# Nanobody design against dynein light chain from Brassica cretica

Target sequence: MNSTSLNDPHNNRQPRQLPPPPFQRELIIYRKNEVRNAQKKIADQNLKISVRVATEAAESAALDGKTFCIIQLDVGLDAAAVREAVSKVVEKKGMSIMMFSTDEIANKAVVCTGDQATRRH

Starting nanobody, numbered sequentially along the chain: QVQLVESGGGLVQAGGSLRLSCAASGRRSSKYPNAWFRQAPGKEREFVAAVNQGGSTLYADSVKGRFTISRDNAKNTVFLQMNSLKPEDTAVYYCAAAATTYLSGREGLFVYWGQGTQVTVSS

The predicted pose of the binder on its target:
Amino acid sequence: MNSTSLNDPHNNRQPRQLPPPPFQRELIIYRKNEVRNAQKKIADQNLKISVRVATEAAESAALDGKTFCIIQLDVGLDAAAVREAVSKVVEKKGMSIMMFSTDEIANKAVVCTGDQATRRH
Amino acid sequence: QVQLVESGGGLVQAGGSLRLSCAASGRRSSKYPNAWFRQAPGKEREFVAAVNQGGSTLYADSVKGRFTISRDNAKNTVFLQMNSLKPEDTAVYYCAAAATTYLSGREGLFVYWGQGTQVTVSS
Repeated sequence: MNSTSLNDPHNNRQPRQLPPPPFQRELIIYRKNEVRNAQKKIADQNLKISVRVATEAAESAALDGKTFCIIQLDVGLDAAAVREAVSKVVEKKGMSIMMFSTDEIANKAVVCTGDQATRRH
Repeated sequence: QVQLVESGGGLVQAGGSLRLSCAASGRRSSKYPNAWFRQAPGKEREFVAAVNQGGSTLYADSVKGRFTISRDNAKNTVFLQMNSLKPEDTAVYYCAAAATTYLSGREGLFVYWGQGTQVTVSS
């Protein structure tokens, strides 16, 4: 079955001109809910990982006498997770910090910096 | 998203040697450090050794000179060579992987853990 013609006479609902049939709505909603739940779970995990790991790394660096550190996190392109990690370190440790996370397949990164002298909302 | 499986544990006499292996699978970059931790019955889990992508290592004082951590990035495998084993080394050994490139023995940096492999050193 390799025919995907848009002028198929058996299909009264052409993709761009007609609304989806009522019987497909439950499947579409179900799939959207599954995706949303997975995305939320990943975001929650990223946030927990970023804050815990950043706090532990910053504390170790501070015990070594460092006042600035650069930390790479394993949270992909989740900018919110990186921003929250930077915020917590600046707030709790008073350290200047740069954190980043990469997606090597997409060749992209998210970066956030925080400075104890210029911390803002 | 990362699975770690330890192997190579067993029973060995004091003074003997064992080599532990940890195979990693799933979404994983070799850029993040790996570590071994251990937990003896009734005790808290303690750091043993860690290695990063660049080959830099850290060891707990109790194992320095006796244990060597290494890894084979091509095979996604981490090893712990344990020589001159003592009864005090008896524990479940866990392989762990960090979620940051920062190299440290702090347990909180490690977010992926294996199920553990038993090492028993008899006197």

All structures and binding outcomes here are predictions from modeled complexes, and none has been measured.

## CDR3 between the target's strand and helix

Introduced into the binder, T100->M gives a predicted affinity that is compromised relative to the starting design, the initial baseline. In CDR3, T100 rests against target V53 and hydrogen-bonds to the backbone of target Q72. Methionine keeps the V53 contact and reaches target L73, but loses the hydrogen bond. The added hydrophobic contact apparently does not make up for replacing a compact, polar side chain, and the change is dropped.

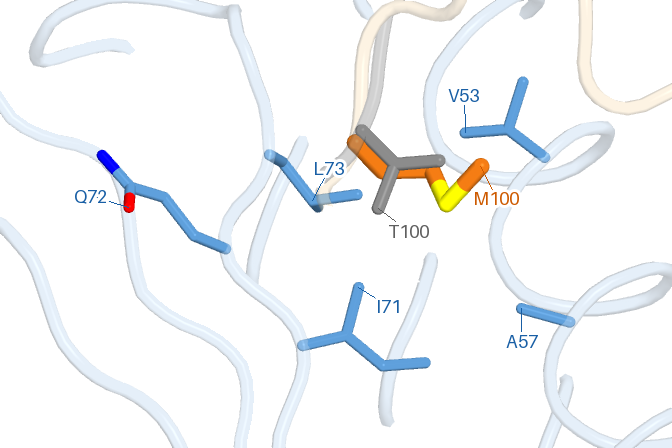
T100->M is shown with target V53, I71, Q72 and L73, with the old side chain gray, the new one orange and target residues blue, as in every close-up. Dashes in these pictures mark polar contacts in a single prediction; a bond that most other predictions lack is treated as absent in the text.

If the binder takes on T101->Q/G108->E/L109->I, its engagement with the target will likely be impaired. Binder T101 pairs backbone to backbone with target Q72, and glutamine replaces that pairing with hydrogen bonds to the backbones of target I70 and Q72. Binder G108 bonds through its backbone to target R52, whereas glutamate loses this bond and brings a negative charge close to target E56. Binder L109 lies across V53, E56 and A57 on the target helix, while isoleucine only grazes the first two. Any of these could contribute, and none is kept.

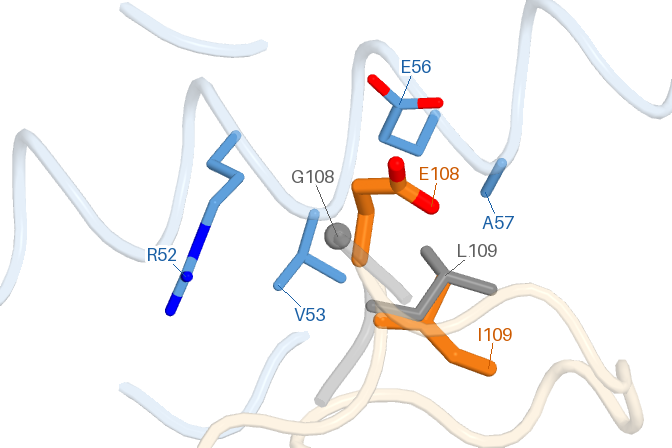
G108->E and L109->I are shown with target R52, V53, E56 and A57.

Following T100->S, the binder's predicted affinity increases over the baseline. Serine lacks threonine's methyl group and only brushes target V53, I71, Q72 and L73, without the earlier hydrogen bond. Its neighbors gain, however: binder T101 adds a hydrogen bond to the Q72 backbone, and binder Y32 now leans on Q72. Together with the methionine result, this suggests that a small residue here lets the loops settle against the target strand. S100 enters the baseline.

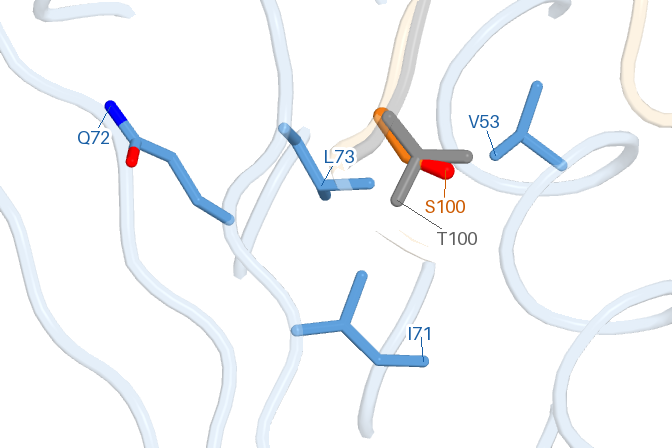
T100->S is shown with target V53, I71, Q72 and L73.

For binding to the target, G105->P is predicted to be roughly neutral. Neither glycine nor proline makes a lasting target contact from this CDR3 position, so the loop seems to tolerate a stiffer backbone here. A new hydrogen bond between binder Y32 and target Q72 brings no clear benefit, and the baseline keeps G105.

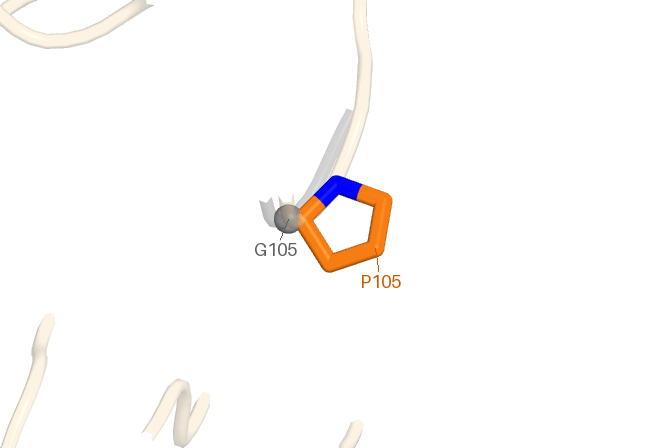
G105->P is shown with no target residue close enough to be drawn.

## CDR3 along the target helix

With A99->Y/R106->Y/G108->M introduced, the binder's predicted affinity is severely compromised. In the baseline, binder A99 pairs with the backbone of target D74, R106 forms a salt bridge with target E56, and G108 bonds to target R52. The variant has no reliable modeled placement, so its contacts are unknown. Lost charge pairing and added bulk at two small positions are both plausible causes. The baseline stands.

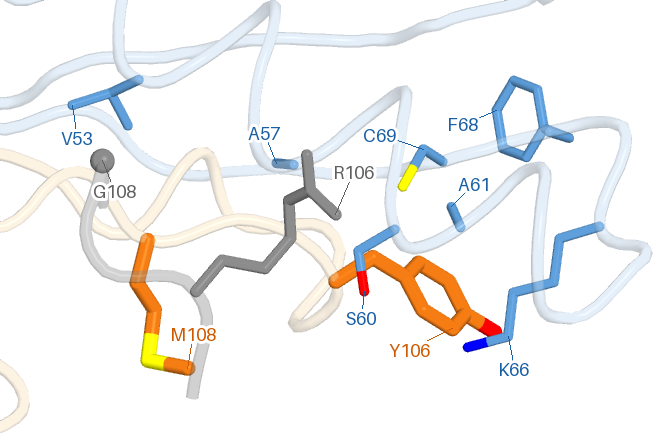
R106->Y and G108->M are overlaid on the earlier design's pose, with target V53, A57, S60, A61 and C69.

If the binder takes on Y102->I/G108->Y/L109->D, its engagement will likely be greatly impaired. Binder Y102 normally covers target A57 and S60 and hydrogen-bonds to the backbone of target A61, which an isoleucine side chain cannot do. Tyrosine could crowd position 108, and aspartate would put a charge where leucine covers a largely nonpolar patch. These remain inferences, since the variant's binding geometry is uncertain, and the set is discarded.

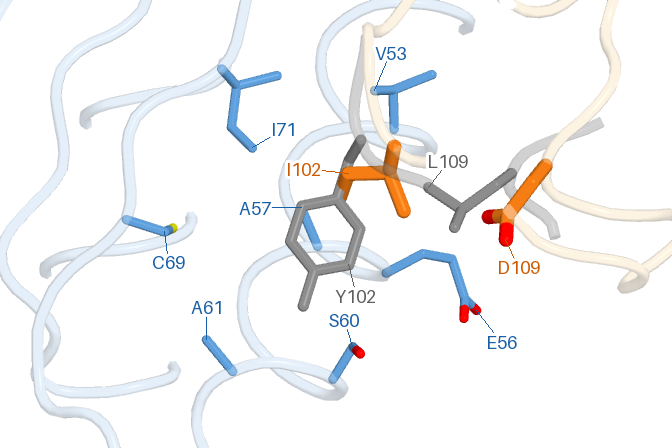
Y102->I and L109->D are shown with target V53, E56, A57, S60 and A61.

Against the same baseline, predicted affinity following G108->R/L109->D/F110->W decreases sharply. Binder G108 and F110 both use their backbones to bond to target R52, with L109 lying on the helix between them. No dependable pose emerges for the variant. Aspartate beside target E56 and arginine near target R52 could each meet a like charge, but the three changes cannot be separated, and none is retained.

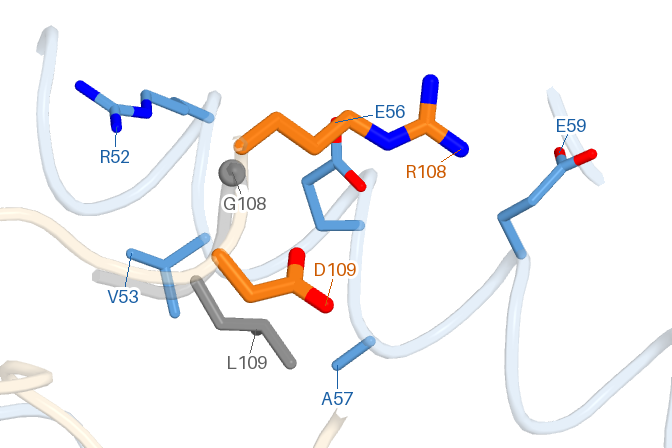
L109->D and G108->R are overlaid on the earlier design's pose, with target R52, V53, E56, A57 and E59.

## The strand edge and the neighboring loops

For binding to the target, Q53->S/G54->A/T101->S is predicted to be beneficial. Binder positions 53 and 54, in CDR2, have no persistent target contact before or after. S101 retains threonine's hydrogen bonds and packing with target Q72. In CDR1, binder K31 gains a hydrogen bond to target T102 and closer contact with target E104, while Y32 gains a bond to Q72 and leaves target L73. The benefit may be indirect and cannot be assigned to one change. All three join the baseline.

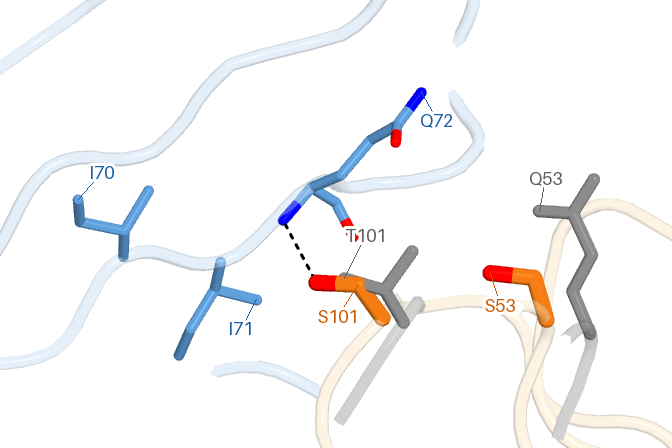
T101->S and Q53->S are shown with target I70, I71 and Q72.

Introducing K31->Y/S101->Y/R106->N gives a predicted affinity far below this new baseline. It removes two positive binder side chains: K31, paired with target E104, and R106, paired with target E56 and E59. It also puts a large ring where S101 sits against target Q72. The variant cannot be placed with confidence, so lost salt bridges and crowding at the strand are only candidate explanations. The changes are set aside.

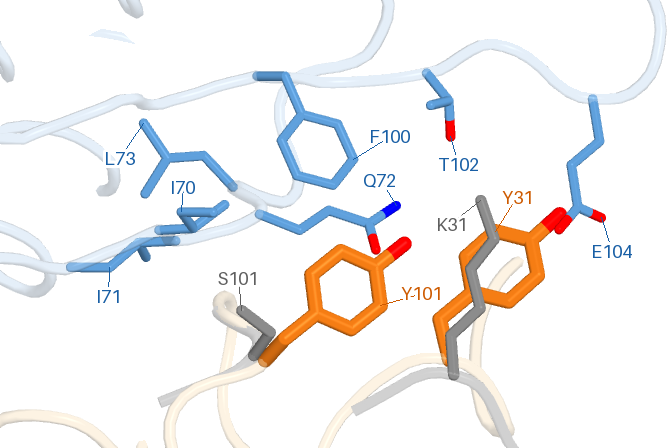
S101->Y and K31->Y are overlaid on the earlier design's pose, with target I70, Q72, T102 and E104.

## Side chains facing target E56

If the binder takes on R106->G alone, its engagement will likely be greatly impaired. Arginine reaches the acidic target residues E56 and E59 and lies along E59 and S60. Glycine offers neither charge nor reach, may loosen the loop, and leaves the model without a convincing pose. This isolated change shows that R106 matters to the prediction, and its loss may also help explain the tyrosine and asparagine variants. R106 stays.

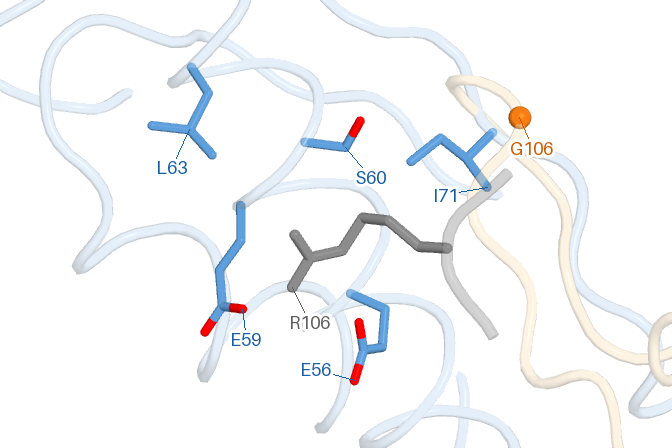
R106->G is overlaid on the earlier design's pose, with target E56, E59, S60 and L63.

Following G108->S, predicted affinity decreases steeply from the baseline. Serine preserves the backbone bond to target R52, and even adds a hydrogen bond and packing with target E56, so the contacts do not explain the loss. The loop may need a backbone shape that glycine adopts most easily, which would also fit the poor results of the sets carrying glutamate, methionine, tyrosine or arginine here. G108 is retained.

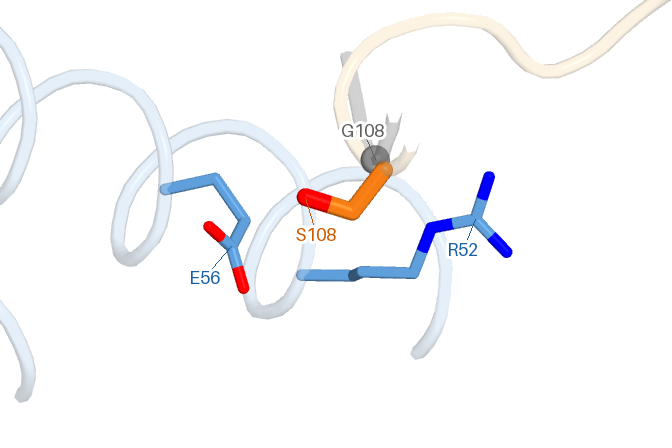
G108->S is shown with target R52 and E56.

## CDR1 and CDR3 around target Q72 and D74

For binding to the target, R28->N/S100->A/S104->K is predicted to be highly detrimental. In the baseline, binder R28 forms a salt bridge with target D74, S100 rests on target V53, and S104 skims target S60. The changes remove a charge, remove a hydroxyl and add a long charged side chain, respectively. With no trustworthy pose, the cause is unresolved, and the baseline is unchanged.

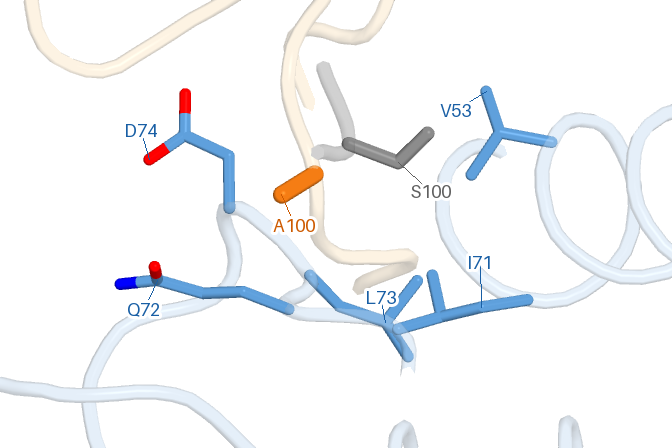
S100->A is overlaid on the earlier design's pose, with target V53, I71, Q72, L73 and D74.

Introduced into the binder, R28->P/N34->D/S101->T gives a predicted affinity that is improved. P28 gives up arginine's salt bridge with target D74, position 34 remains without steady target contact, and the restored T101 holds target Q72 as serine did. Binder K31 now pairs with D74 instead of target T102 and E104. Binder Y32 trades its bond to Q72 for one to D74 and returns to target L73.

CDR1 thus appears to regroup around D74, though no single change can be credited. R28 is evidently dispensable in this setting, so its removal need not explain the previous step. All three changes are carried forward.

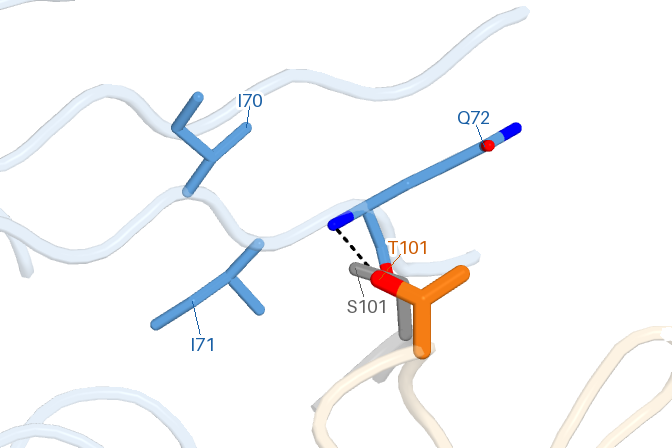
S101->T is shown with target I70, I71 and Q72.

If the binder takes on Y32->D, its engagement will likely be far weaker than the updated baseline's. The tyrosine lies against target L73 and D74 and hydrogen-bonds to both the backbone and side chain of D74. Aspartate yields no well-defined complex, plausibly because it removes the ring and sets a negative charge beside another. Y32 stays.

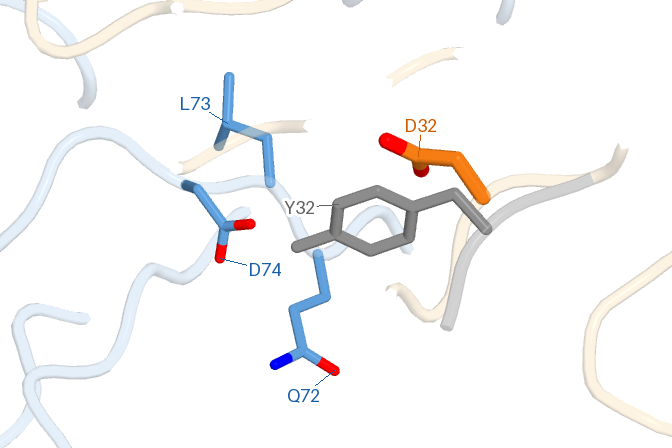
Y32->D is overlaid on the earlier design's pose, with target Q72, L73 and D74.

Following K31->I/Y32->H/R106->Y, predicted affinity falls far below the baseline. Isoleucine and tyrosine cannot form the salt bridges that binder K31 and R106 make with target D74 and E56, and histidine has less reach than Y32. The variant's placement is unreliable, so the share of each change is unknown, and none is adopted.

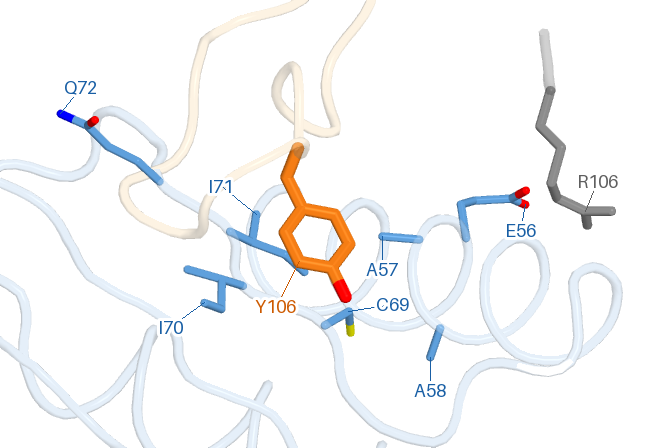
R106->Y is overlaid on the earlier design's pose, with target E56, A57, C69, I70, I71 and Q72.

## The resulting design and what the target favors

The best design carries R28->P/N34->D/Q53->S/G54->A/T100->S. Its interface is modeled with confidence, and it is predicted to bind much better than the starting nanobody.

Its sequence is: QVQLVESGGGLVQAGGSLRLSCAASGRPSSKYPDAWFRQAPGKEREFVAAVNSAGSTLYADSVKGRFTISRDNAKNTVFLQMNSLKPEDTAVYYCAAAASTYLSGREGLFVYWGQGTQVTVSS

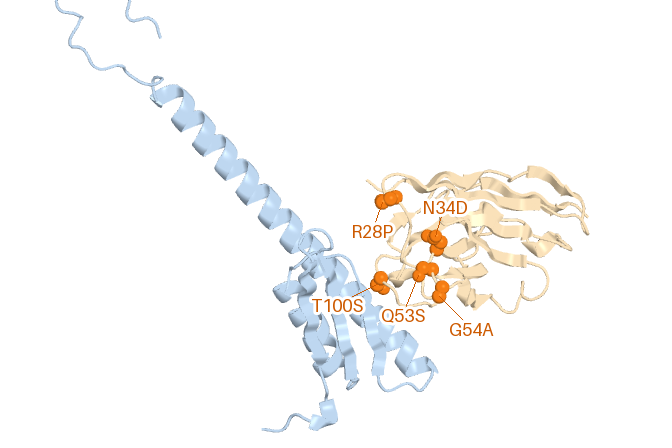
The whole final complex is shown with the target pale blue, the binder pale orange and the side chains that differ from the start as orange spheres.

Along the target strand, the predictions favor small hydroxyl-bearing binder residues: serine at 100, and threonine or serine at 101, whose backbone pairs with target Q72. In CDR1 they favor tyrosine at 32 against target L73 and D74, with lysine at 31 near an acidic partner.

On the target helix, they favor binder R106 against E56, and G108 and F110 presenting their backbones to R52. The preferred design covers target V53 and A57 with binder L109 and Y102, and target I49 with A99 and V111, although these residues are never changed individually.

The single changes argue against a long side chain at binder position 100, even a small one at 108, stripping the arginine from 106, and an acid at 32. The combined changes suggest, less firmly, avoiding bulk at 101 and negative charge at 109. An added contact alone is a poor guide, since the predictions seem to favor whatever lets the loops sit well as a whole.